# A nanobody against the helical face of Smg

A tryptophan sat in the middle of our site, with acidic side chains to one side and a methionine and two phenylalanines nearby. It belonged to the Protein Smg homolog from Gammaproteobacteria, and the binder facing it was a nanobody. Every structure and outcome here was predicted by computation, and none was measured in an assay.

The target sequence: MYTVEEYRKIDTAGQGFLMFLEQINVLDATTREMVIDRVMDLDAASISLEDLKWVVLMVLFNVPGKETAYAQMEDLIFDEVDGPLH

The starting nanobody: QVQLQESGGGLVQAGGSLRLSCAASGSISSIYSMTWYRQAPGKQREWVATMSSNGLRLYASSVEGRFTLSRDNAKNTVYLQMNSLKPEDTAVYYCNLLDDVGRYWGQGTQVTVSS

Folding the sequences together gives this model.
């Protein structure tokens, strides 16, 4: 459940994206909370979906043992632009 | 088509500084991000830093506090200011542009940090 302040910064599309990443095991509860914490530390009033994807990638790169999730997330970013599914 | 040109690499002593440039040209659509990666011989490519279209700047923990991104939107150029360089920063540095059409890579610029 997101706080009111988190809802202001991460809109419905962003929240849905994070939920999707958990469904496919790219994020877990710990890394999801790390992503949210980093978003809340940003100076911007809200975050775009494109920027949220980069925050996810940064968190996964910097957490030991998340190399597979990082690779999956990197593929999602690039497949979304280049892949026939999108 | 988008072309990327990295520049600013070279040989520098440990503790020194370099400023890398990544200039984008050609038929540039809506830019999502410009990203620096690096690859040392015999190692996997490593993400270094990303500048988003909205100016969000993200860094790998190994470089945070030492490397700083900036950009010149009039020139479609992103800069990586690298301070307090260490021998482990030695690598070929690549920039990558992601736009709404695809992603593009430059040829790379060599950075060598001597001890």
């Amino acid at each position: 459940m997101y706080t009111v302040e988190e809802y202001r910064k991460i809109d419905t599309a962003g929240q849905g994206f994070l939920m999707f990443l958990e469904q496919i095991n790219v994020l877990d509860a710990t890394t999801r909370e790390m992503v949210i914490d980093r978003v809340m530390d940003l100076d911007a009033a809200s975050i775009s979906l494109e920027d949220l994807k980069w925050v996810v990638l940064m968190v996964l790169f910097n957490v030991p043992g998340k190399e597979t999730a990082y690779a999956q997330m990197e593929d999602l970013i690039f497949d979304e632009v280049d892949g026939p599914l999108h | 088509q988008v072309q990327l040109q990295e520049s600013g690499g070279g040989l520098v002593q440990a503790g020194g500084s370099l400023r890398l440039s990544c200039a984008a040209s050609g038929s540039i659509s809506s830019i999502y991000s410009m990203t620096w990666y690096r690859q040392a011989p015999g190692k996997q490519r490593e993400w270094v830093a990303t500048m988003s279209s909205n100016g969000l700047r993200l860094y790998a923990s190994s470089v945070e506090g030492r490397f700083t991104l900036s950009r010149d939107n009039a020139k479609n150029t992103v800069y990586l200011q690298m301070n307090s360089l260490k021998p482990e920063d030695t690598a070929v540095y690549y920039c990558n542009l992601l736009d709404d059409v695809g992603r593009y890579w430059g040829q790379g610029t060599q950075v060598t940090v001597s001890s």

Residues were numbered sequentially along each chain, without an antibody scheme. At the start, the binder's CDR1 and CDR2 gathered around target W54 and D51, its framework lay against target M58, F61, N62 and E74, and its CDR3 reached target F78. Each step was made from, and compared with, the best design so far, which we will call the reference.

## CDR2 beside target D51

We began with S52→T in CDR2, which was superior to the starting design by the score. The serine had made a hydrogen bond to target D51. Threonine kept that bond and also packed against target D51 and W54, while binder N54 gained packing against D51. The extra methyl group probably filled a little space without giving up the useful hydroxyl. This design became the reference.

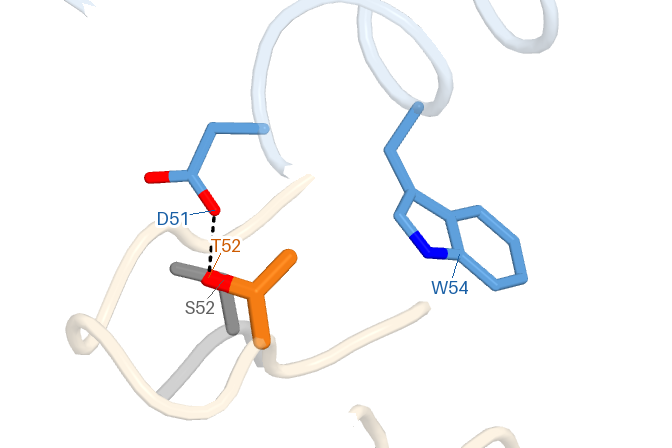
S52→T beside target D51 and W54, with the old side chain in gray, the new one in orange and target residues in blue. Only one of the repeated predictions is pictured each time, with dashes for its possible hydrogen bonds; only those that persist from model to model count as bonds in the text.

Farther along CDR2 came L56→D, and the score judged it far inferior. The leucine had rested against target L42 and D51, whereas the variant could not be placed on the target with confidence. Aspartate likely removed a hydrophobic contact while setting one negative charge beside another. The reference kept its leucine.

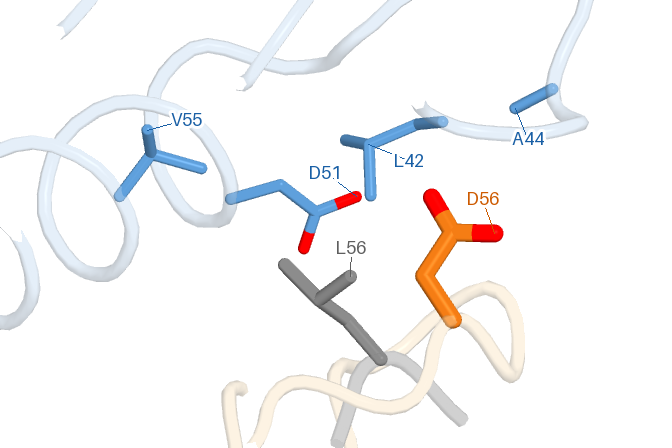
L56→D with target L42, A44, D51 and V55.

## CDR3 and target F78

In CDR3, the replacement R103→Y proved superior by the score and was carried forward. Both the arginine and the tyrosine lay against target F78, but now binder N96 packed there too. A plausible reading is that an aromatic ring suited the phenylalanine better than a flexible, charged chain, and helped the loop settle around it.

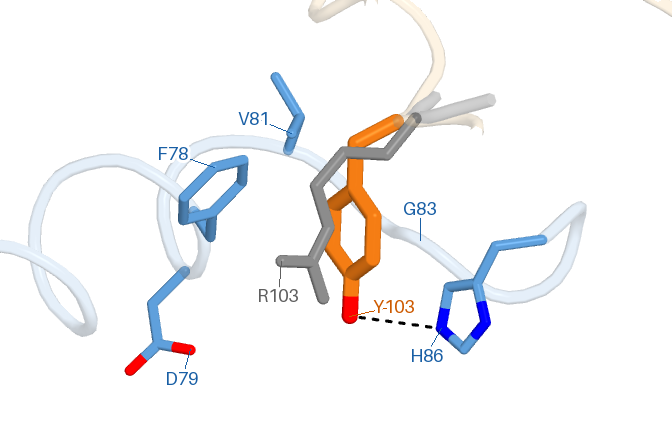
R103→Y with target F78, D79, V81, G83 and H86.

## Around target W54

The next step, T35→D in CDR1, came out far inferior by the score and was dropped. The threonine had only grazed target W54, yet with aspartate there was no reliable model of the complex. A light contact does not make a position free to change: this one may have held a charge too close to the tryptophan ring, with little water around it.

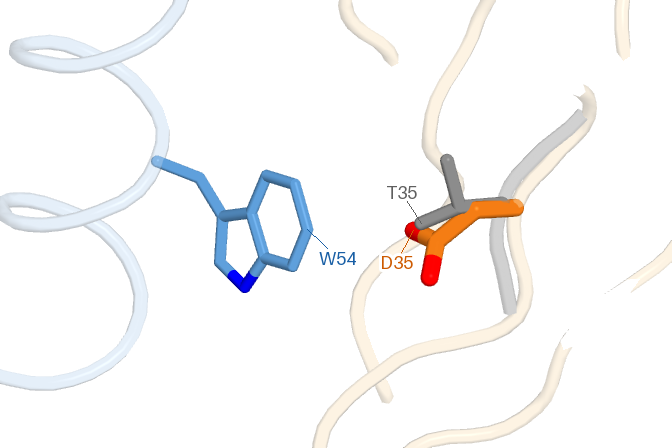
T35→D near target W54, with the variant overlaid on the earlier design's pose.

Then came T50→V + Y59→F + D100→Y, two replacements in CDR2 and one in CDR3. By the score, the combination was far inferior, so the reference stood. Binder T50 had packed against target W54, Y59 had brushed target M58 and N62, and D100 had brushed target V81. The variant had no dependable placement. Valine is about the size of threonine but lacks its hydroxyl, which may have mattered, though we cannot separate the three changes.

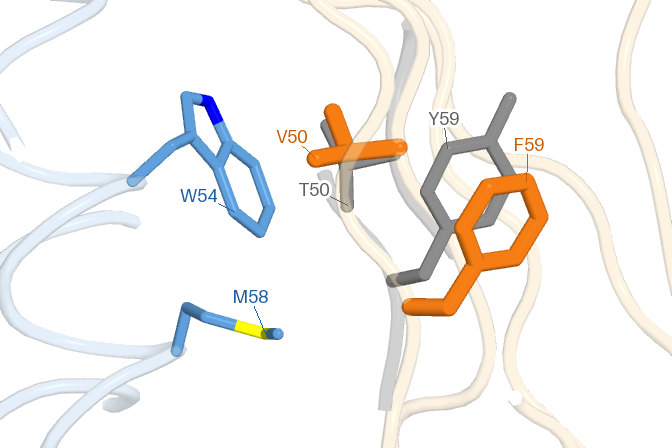
T50→V + Y59→F with target W54 and M58.

L58→M, in CDR2, also scored as far inferior. Methionine lay against the same target residues as leucine had, W54, V55 and M58, so the contacts did not explain the loss. Perhaps the branched, less flexible leucine fitted that hydrophobic patch more closely. It stayed in the reference.

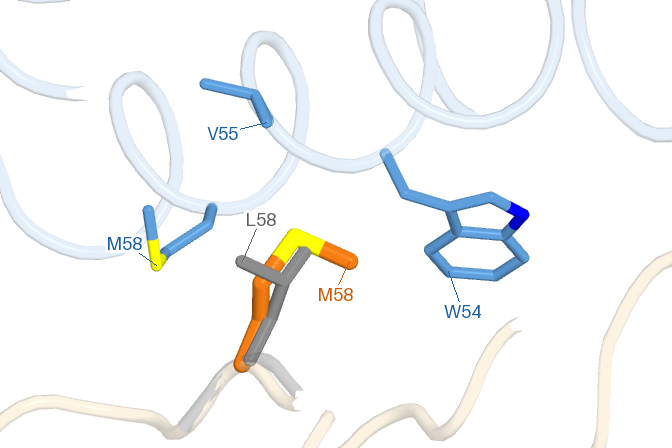
Binder L58→M with target W54, V55 and M58.

With S53→H, again in CDR2, the score was essentially unchanged. Neither serine nor histidine held a steady contact with the target, which probably left the larger side chain little to gain or disturb. The serine was retained.

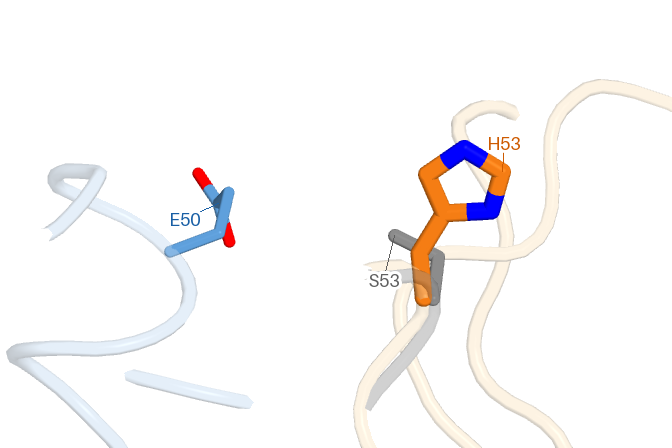
S53→H with target E50.

The following step was T50→K, which the score placed far below the reference. Lysine still packed against target W54, as threonine had, but the binder shifted. Binder Y37 gained packing against target F61, while binder W47 gained packing against target W54 and a backbone hydrogen bond to target N62. In exchange, binder S33 lost its packing on target W54, binder E46 left target F61, and Y37 lost its hydrogen bond to target E74. The long, charged chain apparently could not fit without rearranging the interface, and it was not kept.

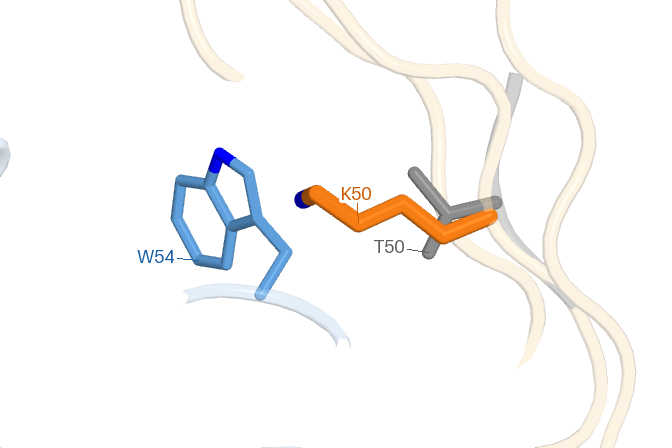
T50→K beside target W54, with the old binder overlaid on the new pose.

## The loops across the helical face

Three CDR2 replacements came together in S53→I + L56→R + Y59→Q, and the result was far inferior by the score. Binder S53 had lacked a steady partner and Y59 had only skimmed target M58 and N62, but L56 had packed against target L42 and D51. No trustworthy pose emerged, and the variant was set aside. Losing that leucine was a reasonable suspect, given the earlier aspartate, although this step did not isolate it.

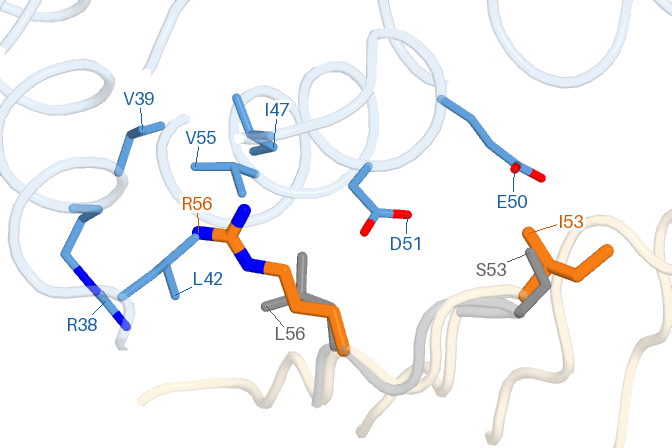
L56→R + S53→I overlaid on the earlier design's pose, with target residues including R38, L42, E50 and D51.

S33→Y + D99→M + V101→E changed CDR1 and CDR3 at once. It too was far inferior by the score, and the reference held. Binder S33 had sat against target W54, while D99 had lightly touched target V81, and V101 both V81 and D82. The variant's position on the target was uncertain. Tyrosine might have crowded the tryptophan, or glutamate might have been repelled by target D82.

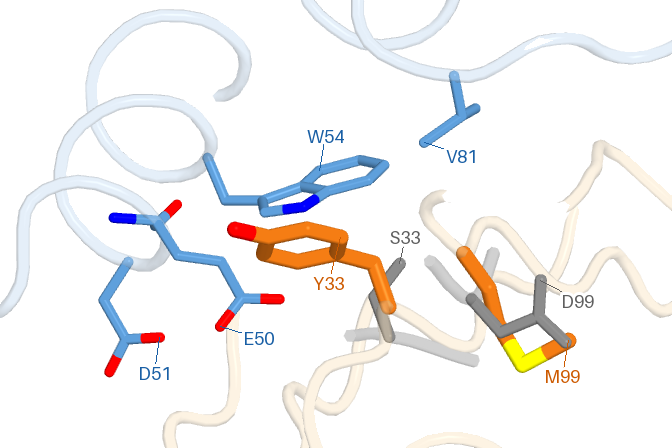
S33→Y + D99→M overlaid on the earlier design's pose, with target E50, D51, W54 and V81.

For L56→Y + Y103→K + Y104→F, spanning CDR2 and CDR3, the score again showed a far inferior design. This set altered both the leucine on target L42 and D51 and the tyrosine on target F78; binder Y104 had only a glancing contact with target L85. Disturbing two packing sites together could account for the loss, but without a confident model we cannot assign the blame. None of the three was kept.

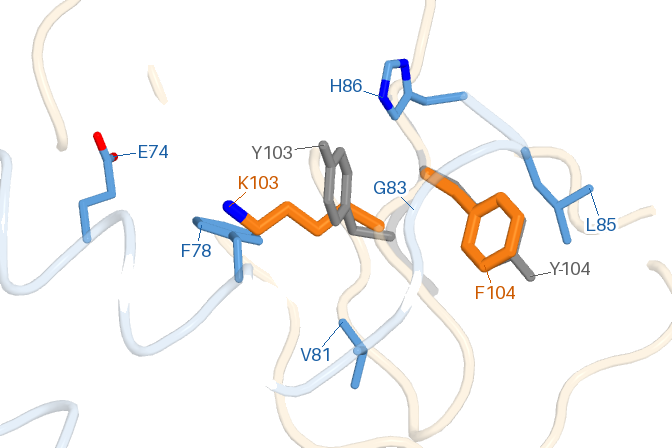
Y103→K + Y104→F overlaid on the earlier design's pose, with target residues including F78, V81 and L85.

## The acidic rim and its neighbours

Next was Y32→R + R57→T + Y59→F, across CDR1 and CDR2. This design was superior by the score, and all three replacements entered the reference. Binder Y32 had packed against target E50. Arginine instead formed salt bridges with target E50 and E80, although it also came near the like charge of target K53. Binder position 57 had no steady contact before or after, and position 59 went on brushing target M58 and N62. The salt bridges were the most visible difference, but the gain belonged to the three replacements as a group.

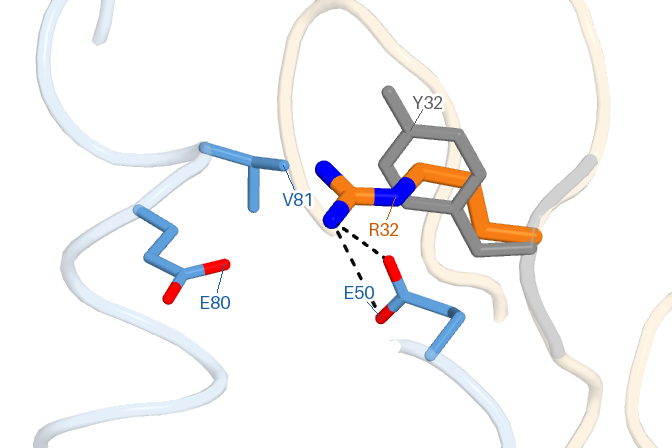
Y32→R with target E50, E80 and V81.

From there, N54→R + F59→Y + Y103→R was far inferior by the score and was discarded. In CDR2, binder N54 had hydrogen bonded to target S48 and D51 and packed against D51; arginine merely rested against S48. The other two replacements restored starting residues and kept their partners, target M58 and N62 for position 59 and target F78 for position 103. Elsewhere, binder R32 lost its bridge to target E80 and its closeness to target K53, and binder S61 lost packing against target N62. The missing hydrogen bonds probably contributed, as did undoing the earlier gain at position 103.

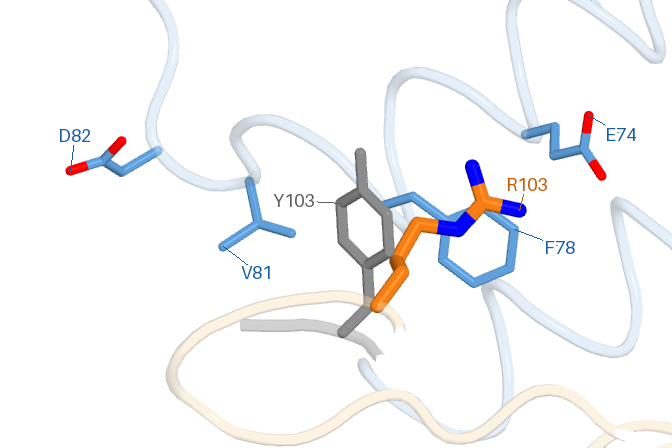
Y103→R with target E74, F78, V81 and D82.

## From target W54 toward V81

Back in CDR2, T50→E gave a design far inferior by the score. Where threonine had packed against target W54, glutamate left no convincing arrangement of the two proteins. Lysine and glutamate had now each fared badly here alone, which suggested that the spot had little tolerance for a long, charged chain of either sign. Threonine remained.

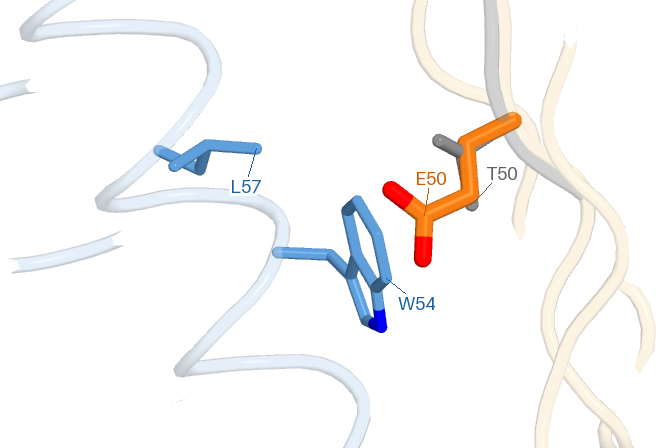
Binder T50→E overlaid on the earlier design's pose, with target W54 and L57.

In CDR1, R32→Q came out about level with the reference by the score. Glutamine gave up both salt bridges and the closeness to target K53, and only grazed target E50 and V81. Meanwhile, binder F59 gained a backbone hydrogen bond to target N62. These changes may have cancelled, or the salt bridges may have been worth little to begin with. The reference kept arginine, but this was a reason for caution in crediting the earlier gain to its charge.

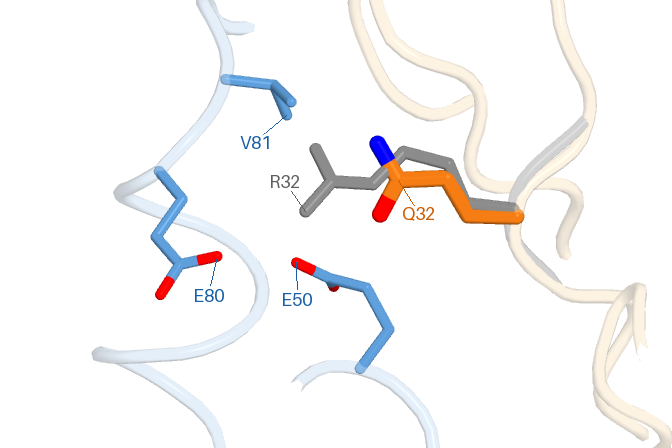
R32→Q with target E50, E80 and V81.

The step F59→L + L98→R + D100→E, in CDR2 and CDR3, was far inferior by the score and was not adopted. Binder L98 had packed against target F78 and V81, whereas F59 had only skimmed target M58 and N62, and D100 target V81. The variant could not be positioned reliably. Putting a charge on the leucine's hydrophobic patch was a likely cause, though it was never tested alone.

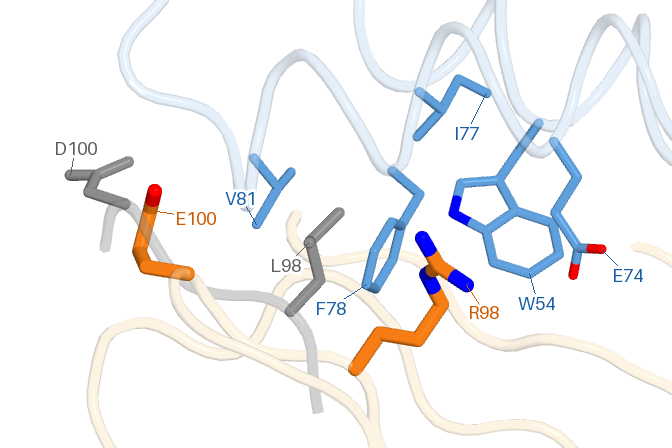
L98→R + D100→E with target W54, E74, I77, F78 and V81.

## The whole interface

The best design carried Y32→R + S52→T + R57→T + Y59→F + R103→Y. It was far superior to the start by the score, and its interface was predicted with confidence.

Its sequence: QVQLQESGGGLVQAGGSLRLSCAASGSISSIRSMTWYRQAPGKQREWVATMTSNGLTLFASSVEGRFTLSRDNAKNTVYLQMNSLKPEDTAVYYCNLLDDVGYYWGQGTQVTVSS

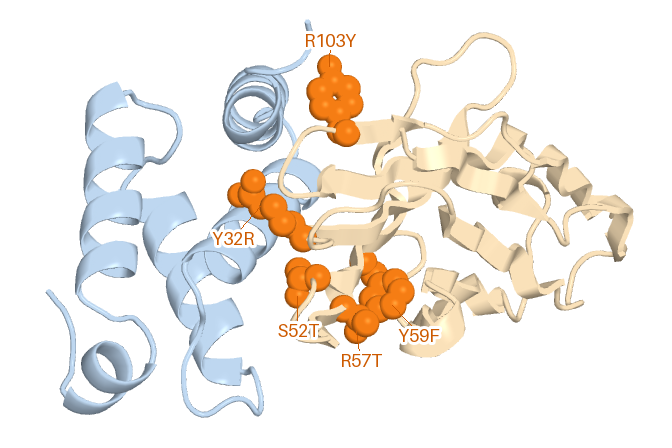
The whole final complex, with the target in pale blue, the binder in pale orange and the side chains that differ from the start as orange spheres.

So what did this target want from a binder? Around target W54, the predictions favored small, uncharged side chains, namely binder S33, T35 and T50, with leucine rather than methionine at position 58. Beside target D51, they favored compact hydrogen bonding residues, binder T52 and N54, and a hydrophobic L56 reaching target L42. At target F78, they favored tyrosine over arginine at binder position 103, alongside N96 and L98.

The framework supplied contacts that no step tested directly: binder Y37 with target E74, binder E46, W47 and A60 around target F61, binder S61 with target N62, and a salt bridge from binder E64 to target R38. There was some freedom at the rim, where binder position 32 accepted arginine or glutamine and position 53 serine or histidine.

The predictions argued most directly against charge at binder position 50 and aspartate at 35 or 56, and less directly against bulk at 33 or arginine at 54 or 98. Overall, they favored a snug, uncharged surface over the target's tryptophan, with the hydrogen bonds to its neighbouring aspartate intact.